This worked example concerns a nanobody, a single antibody domain, built against an XRE family transcriptional regulator from Bacillaceae. Proteins of this family typically bind DNA through a helix-turn-helix fold. The sequence shown may be one domain of the full protein.

Target: MANYIESKLYNVVIGIKIRKLRTERKWTQEELAFRAGMDVTYISDLENGKRNPTNITMKAVAEALEIEYNEIYPTPEEIKEYN

Starting binder: EVQLVESGGGLVQPGGSLRLSCAASGRTSSIDILAWFRQAPGQEREFVAGILINYDLPLYADSVRGRFTNSRDNSKNTLYLQMNSLRAEDTAVYYCAARLPGFIFLTRNPKVYAYWGQGTLVTVSS

Residues in both chains are numbered sequentially from the first one shown. The site on the target was mostly helical. Nonpolar residues I5, L9, V12 and I16 lay among basic K8, K17, R19 and K20, with N48 nearby. A second patch near the end of the chain held acidic E77, E78 and E81, then Y82 and N83.

Two binder loops met this surface. In CDR2, L52 and L59 rested against the target's Y82, while Y55 touched V12, I16 and N48 and hydrogen-bonded to R19 and the backbone of E47. In CDR3, I104 and F105 covered parts of K20, E77, E78 and E81. Backbone hydrogen bonds ran from I104 to Y82 and from L106 and T107 to E81, and the R108 side chain bonded to the backbone of E81 and N83.

Structures and outcomes alike were computed, the outcomes from a structure prediction model's rating of the interface, and nothing was measured. Whether any of these designs really binds is unknown. Each mutant below was compared with the baseline, the best design so far.

## Mutant 1: positions 55, 57 and 59

The substitutions were Y to S at position 55, L to Y at position 57 and L to I at position 59, all in CDR2. In the baseline, Y55 made the contacts described above, L57 only grazed L9, V12 and Y82, and L59 lay against Y82.

When the three were introduced together, the complex with the target was predicted to be tighter, and this mutant became the new baseline. S55 kept only V12 and lost both hydrogen bonds. Y57 now sat firmly against L9 and V12, and I59 stayed on Y82. Nearby, L52 and I104 gained I16, and N54 gained N48. The larger aromatic ring at 57 may have repaid what was lost at 55, but the three effects were not separated.

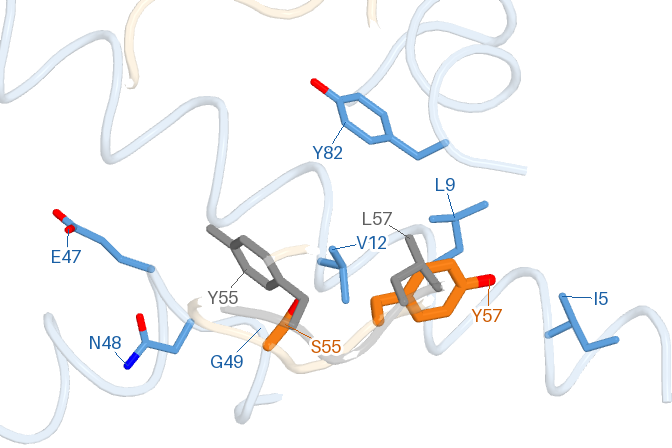
Y55S and L57Y near target residues L9, V12, N48 and Y82, with the old side chains gray, the new ones orange and the target's residues blue. The close-ups each come from a single predicted structure, whose polar contacts are dashed; some don't hold up in repeat predictions, and the text doesn't count them.

## Mutant 2: positions 54, 59 and 108

The substitutions were N to L at position 54, I to T at position 59 and R to T at position 108. In the baseline, N54 touched N48, I59 lay against Y82, and the R108 side chain hydrogen-bonded to the backbone of E81 and N83.

Predicted affinity class for the trio: severely compromised. The baseline stood. The model found no reliable placement for this complex, so no new contacts can be read. Threonine at 59 offers less nonpolar surface to Y82 than isoleucine, which may have contributed, though the trio cannot be untangled here.

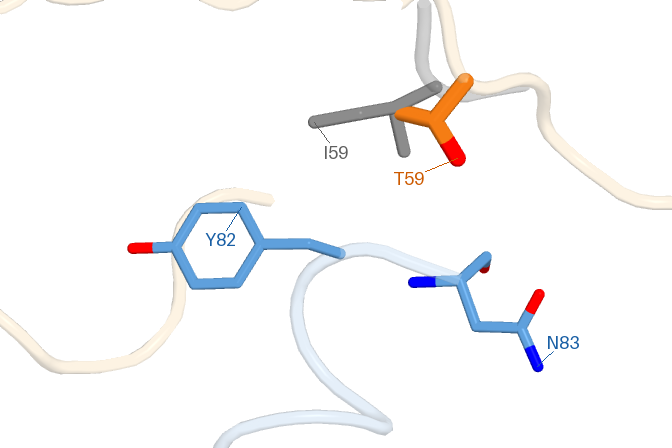
I59T laid onto the earlier design's pose, near target residues Y82 and N83.

## Mutant 3: positions 52, 106 and 108

The substitutions were L to T at position 52, L to F at position 106 and R to I at position 108. L52 had rested on I16 and Y82, L106 had held E81 through a backbone hydrogen bond, and R108 had bonded to the backbone of E81 and N83.

Provided all three were present, the binder's hold on the target was predicted to loosen greatly, and the baseline was kept. Again the binding pose was too uncertain to interpret. Isoleucine cannot form the side-chain hydrogen bonds that R108 made, a plausible part of the loss, but no single substitution can be blamed.

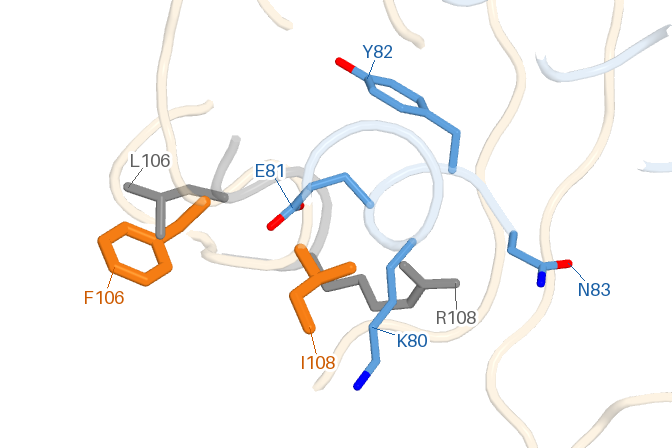
R108I and L106F laid onto the earlier design's pose, near target residues E81, Y82 and N83.

## Mutant 4: position 102

The single substitution was G to N at position 102, in CDR3. The baseline glycine made only slight contact with K20.

When N102 was introduced, the complex with the target was predicted to be weaker, and the baseline was unchanged. The asparagine also made only slight contact with K20, so the contacts do not explain the result. Glycine is the most flexible residue, and the loop may have relied on that freedom.

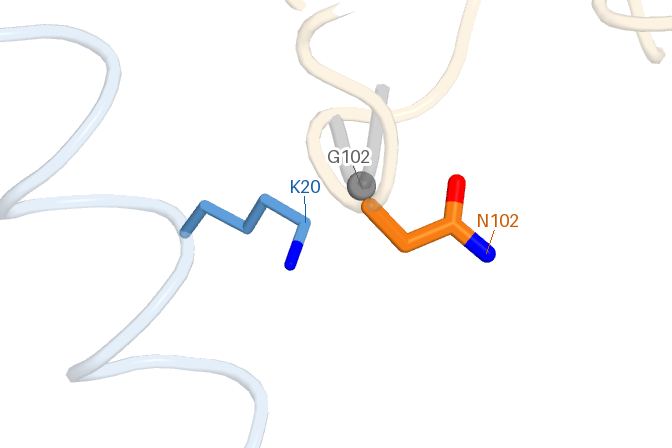
G102N beside target residue K20.

## Mutant 5: position 54

The substitution was N to F at position 54, in CDR2. The baseline asparagine touched N48.

Predicted affinity class for N54F: improved. F54 was carried forward in the new baseline. The phenylalanine kept N48 and also reached R19. Its larger nonpolar side chain probably covered more of the target than the small polar asparagine had.

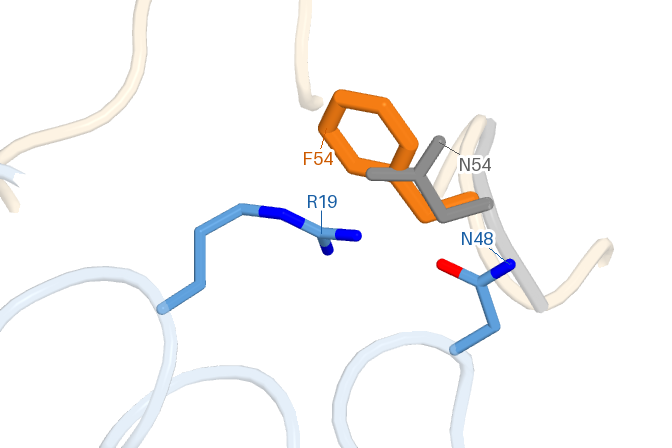
N54F beside target residues R19 and N48.

## Mutant 6: position 105

The substitution was F to L at position 105, in CDR3. The baseline phenylalanine lay over E77, E78 and E81.

Provided L105 was present, the binder's hold on the target was predicted to stay about the same, so F105 remained in the baseline. Leucine covered the same three glutamates. This suggests that a bulky nonpolar side chain was enough here and that an aromatic ring was not essential.

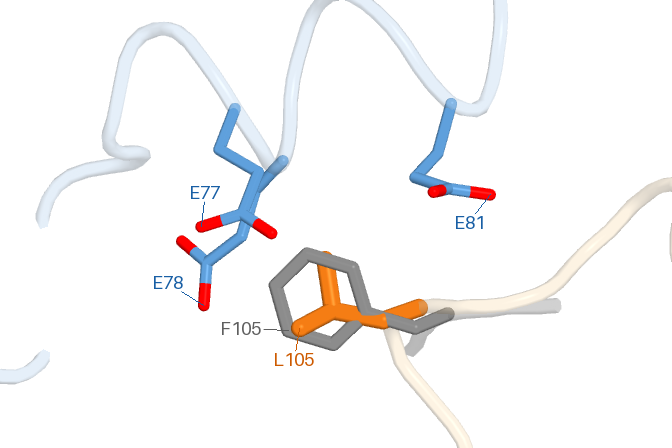
F105L over target residues E77, E78 and E81.

## Mutant 7: positions 52, 57 and 105

The substitutions were L to F at position 52, Y to M at position 57 and F to H at position 105. In the baseline, L52 rested on I16 and Y82, Y57 on K8, L9 and V12, and F105 on E77, E78 and E81.

When the three were introduced, the complex with the target was predicted to be much weaker, and the baseline stood. No trustworthy arrangement emerged from which to read contacts. Methionine lacks the aromatic ring of Y57, which may have mattered, but the three changes were tested only as a group.

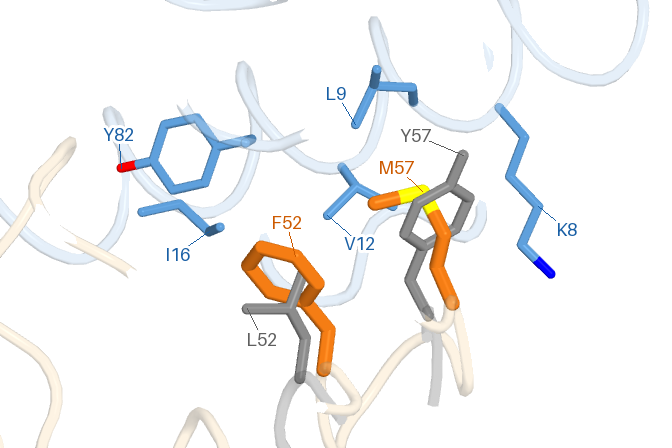
Y57M and L52F near target residues K8, L9, V12, I16 and Y82.

## Mutant 8: positions 105, 106 and 107

The substitutions were F to W at position 105, L to V at position 106 and T to P at position 107. F105 had covered E77, E78 and E81. L106 had made its backbone hydrogen bond to E81, and T107 had bonded to E81 through both backbone and side chain while touching Y82.

Predicted affinity class for this trio: severely compromised. The baseline was retained. W105 shifted to V13, K17, E78 and Y82, V106 had only slight contact with E81, and P107 touched E81 and Y82 without hydrogen bonds. I104 also lost K17 and E78. Proline lacks threonine's hydroxyl group, so the loss of bonding to E81 is a likely factor, though not an isolated one.

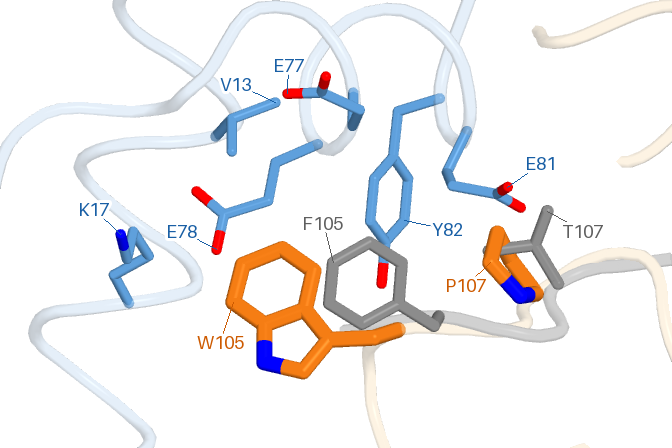
F105W and T107P near target residues V13, K17, E78, E81 and Y82.

## Mutant 9: positions 54, 99 and 105

The substitutions were F to M at position 54, R to S at position 99 and F to K at position 105. F54 had touched R19 and N48, the R99 side chain had hydrogen-bonded to Y82, and F105 had covered the three glutamates.

Provided these were present together, the binder's hold on the target was predicted to loosen greatly, and none was kept. The predicted complex was too unsettled for its contacts to be trusted. Serine is much shorter than arginine and uncharged, so the bond to Y82 may have been lost. Lysine's charge opposite the glutamates did not rescue the group.

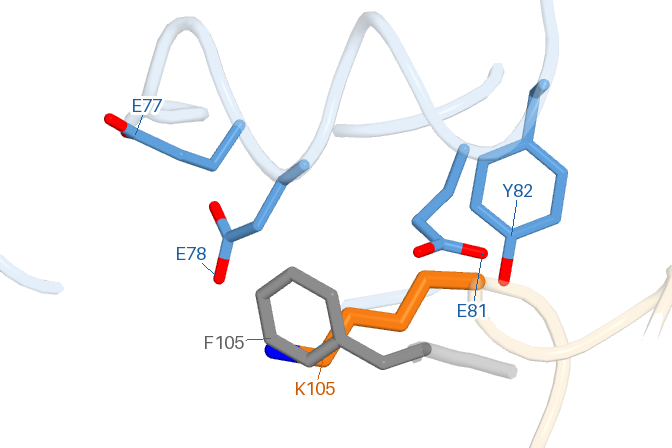
F105K laid onto the earlier design's pose, near target residues E77, E78, E81 and Y82.

## Mutant 10: position 52

The substitution was L to K at position 52, in CDR2. The baseline leucine rested on I16 and Y82.

When K52 was introduced, the complex with the target was predicted to be much weaker, and L52 was retained. The model offered no dependable pose. As this was a lone change, the effect belongs to position 52. A charged side chain probably suited nonpolar I16 poorly.

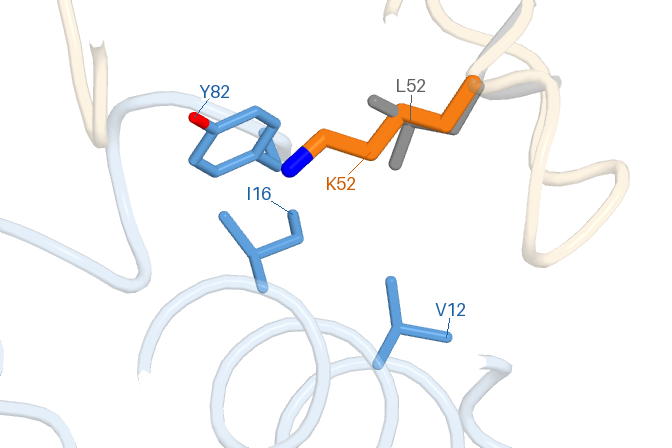
L52K laid onto the earlier design's pose, near target residues V12, I16 and Y82.

## Mutant 11: positions 57, 99 and 105

The substitutions were Y to I at position 57, R to N at position 99 and F to L at position 105. Y57 had touched K8, L9 and V12, R99 had hydrogen-bonded to Y82, and F105 had covered E77, E78 and E81.

Predicted affinity class for this trio: severely compromised. The baseline stood, and the new contacts could not be read with confidence. Because F105L alone had made almost no difference in the same baseline, suspicion falls on the losses of the tyrosine ring and the arginine charge, alone or in combination.

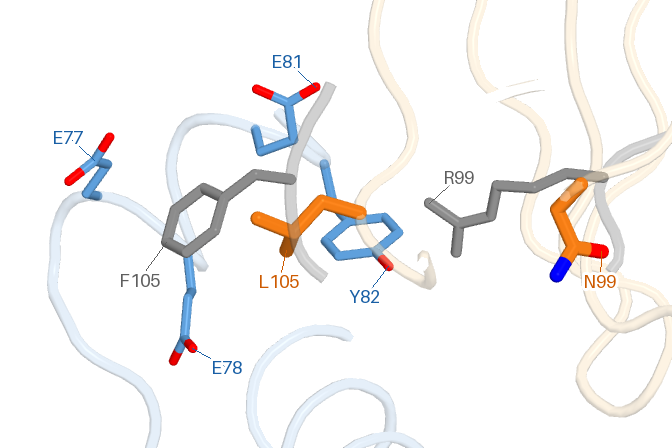
F105L and R99N near target residues E77, E78, E81 and Y82.

## Mutant 12: position 103

The substitution was F to G at position 103, in CDR3. The baseline phenylalanine made only slight contact with I16 and Y82.

Provided G103 was present, the binder's hold on the target was predicted to tighten, and G103 entered the new baseline. The glycine itself only grazed K20 and Y82. Elsewhere, I104 gained Y82 and the R65 side chain bonded to the backbone of N83, while R99 lost its bond to Y82 and T107 lost its side-chain bond to the backbone of E81. Removing a bulky, little-used side chain may have let the loop settle better.

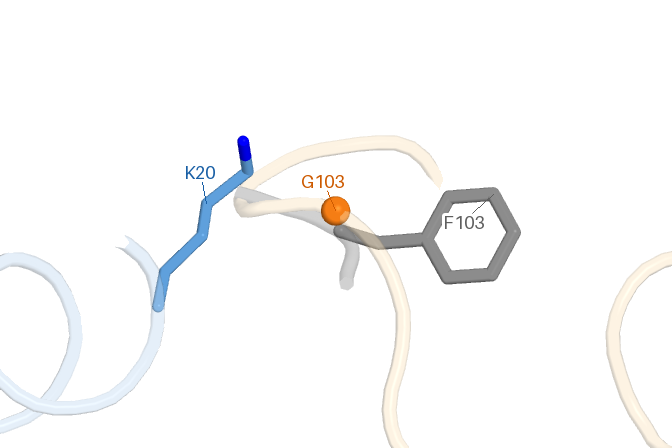
F103G near target residue K20.

## Mutant 13: position 54

The substitution was F to L at position 54. In the current baseline, F54 touched R19.

When L54 was introduced, the complex with the target was predicted to be about the same, so F54 stayed. Leucine also touched R19. Nonpolar bulk, rather than aromaticity, seems to have been what counted here.

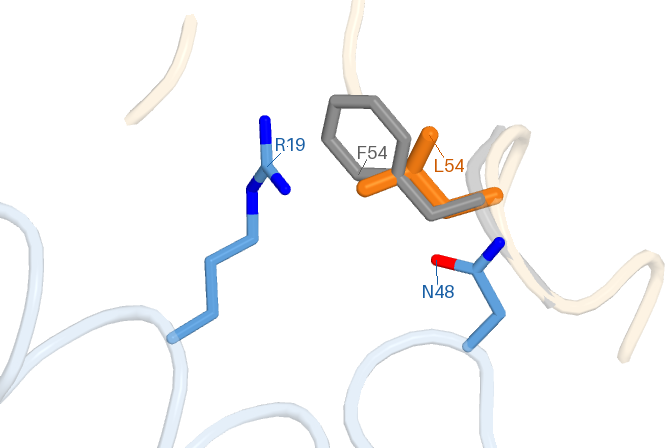
F54L near target residues R19 and N48.

## Mutant 14: position 104

The substitution was I to S at position 104, in CDR3. The baseline isoleucine touched K17, K20, E78 and Y82 and made a backbone hydrogen bond to Y82.

Predicted affinity class for I104S: compromised. I104 was kept. S104 had no lasting contact with the target. F105 moved off E77 and E81 and onto I16, and L106 lost its backbone bond to E81. New bonds from R99 to Y82 and from the G103 backbone to K20 did not make up the difference. Serine is probably too small and polar to replace isoleucine's nonpolar surface.

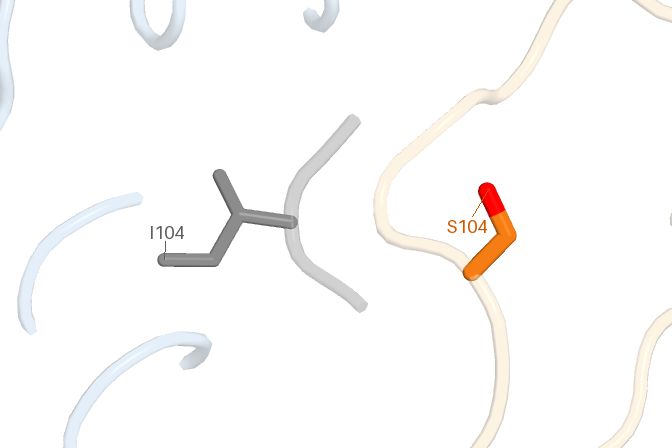
I104S with the old binder laid onto the new pose, where no target residue is close enough to be drawn.

## Mutant 15: position 104

The substitution was I to T at position 104, replacing the same isoleucine and its contacts with K17, K20, E78 and Y82.

Provided T104 was present, the binder's hold on the target was predicted to loosen, and the baseline again stood. T104 also made no lasting contact. F105 gained I16 and K17 but lost E77, L106 lost its backbone bond to E81, and I59 gained N83. Threonine is branched like isoleucine but smaller and more polar, which suggests that shape alone was not enough.

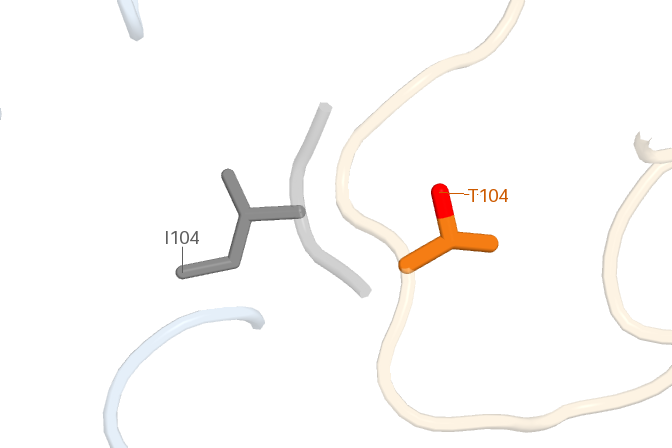
I104T with the old binder laid onto the new pose, where no target residue is close enough to be drawn.

## Mutant 16: positions 55, 107 and 108

The substitutions were S to W at position 55, T to D at position 107 and R to L at position 108. S55 had touched V12, T107 had bonded to E81 through backbone and side chain while touching Y82, and R108 had bonded to the backbone of E81 and N83.

When the three were introduced, the complex with the target was predicted to be much weaker, and none was carried forward. Without a credible pose, the new contacts remain unknown. Aspartate at 107 would bring a negative charge near E81, also negative, a possible source of repulsion, but the shares of the three changes are unresolved.

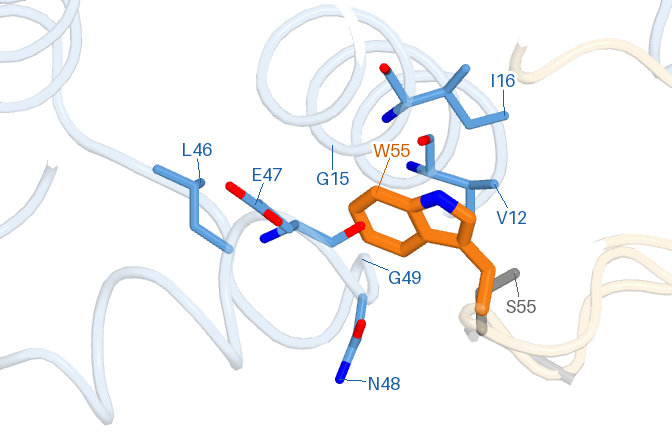
S55W laid onto the earlier design's pose, near target residues V12, I16, E47 and N48.

## Mutant 17: position 59

The substitution was I to N at position 59, in CDR2. The baseline isoleucine lay against Y82.

Predicted affinity class for I59N: severely compromised. I59 was retained. The model could not place the complex with confidence, but the change stood alone, so the effect belongs to this position. Polar asparagine probably made a poor substitute for a nonpolar side chain facing Y82.

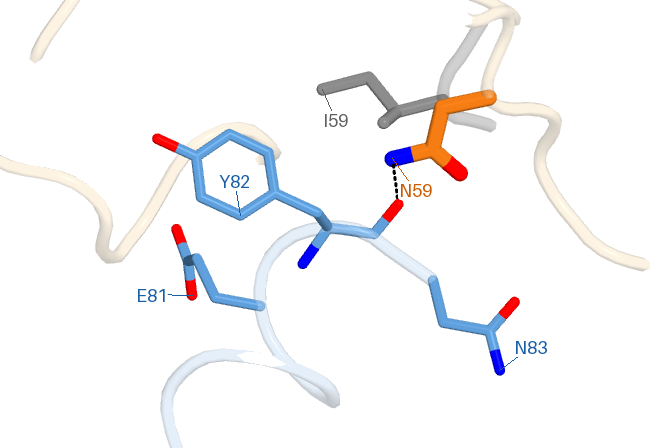
I59N near target residues E81, Y82 and N83.

## The final design

The best design overall was the baseline set by F103G, which also carried Y55S, L57Y, L59I and N54F. Its predicted binding was far better than that of the starting binder.

Final binder: EVQLVESGGGLVQPGGSLRLSCAASGRTSSIDILAWFRQAPGQEREFVAGILIFSDYPIYADSVRGRFTNSRDNSKNTLYLQMNSLRAEDTAVYYCAARLPGGIFLTRNPKVYAYWGQGTLVTVSS

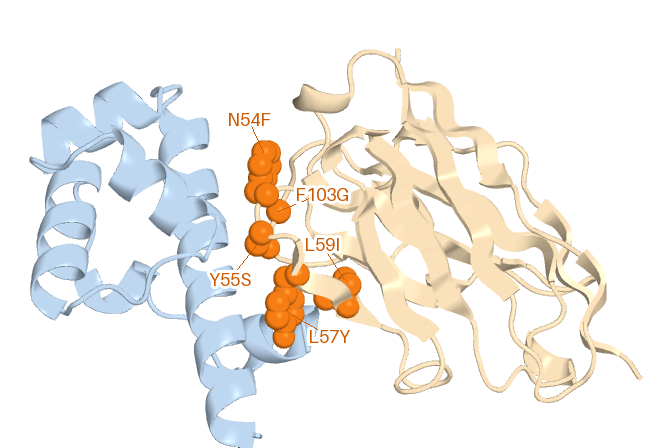
The whole final complex, with the target pale blue, the binder pale orange and the side chains that differ from the start shown as orange spheres.

## What this target wants from a binder

The predictions favor a nonpolar CDR2 surface. Position 52 should stay leucine: lysine alone was highly damaging, and threonine and phenylalanine appeared only in failing groups. Position 59 should be isoleucine or leucine, facing Y82, and not asparagine; threonine is doubtful. Position 54 favors phenylalanine or leucine near R19 over asparagine. Tyrosine at 57 suits L9 and V12, though its benefit was never isolated. Serine at 55 is acceptable in this setting, while tryptophan there remains untested alone.

In CDR3, position 104 needs isoleucine's nonpolar bulk, since serine and threonine both weakened the prediction. Position 105 accepts phenylalanine or leucine over the glutamates; histidine, lysine and tryptophan were seen only in failing groups. Glycine is favored at 102 over asparagine and at 103 over phenylalanine.

Keeping L106, T107 and R108 is the cautious choice, because they supply hydrogen bonds around E81 and N83 and every group that altered them fared much worse. None was tested alone. R99 is less certain still: its bond to Y82 disappeared in the best design. Above all, the predictions advise against placing polar or charged side chains where L52, I59 and I104 meet the target.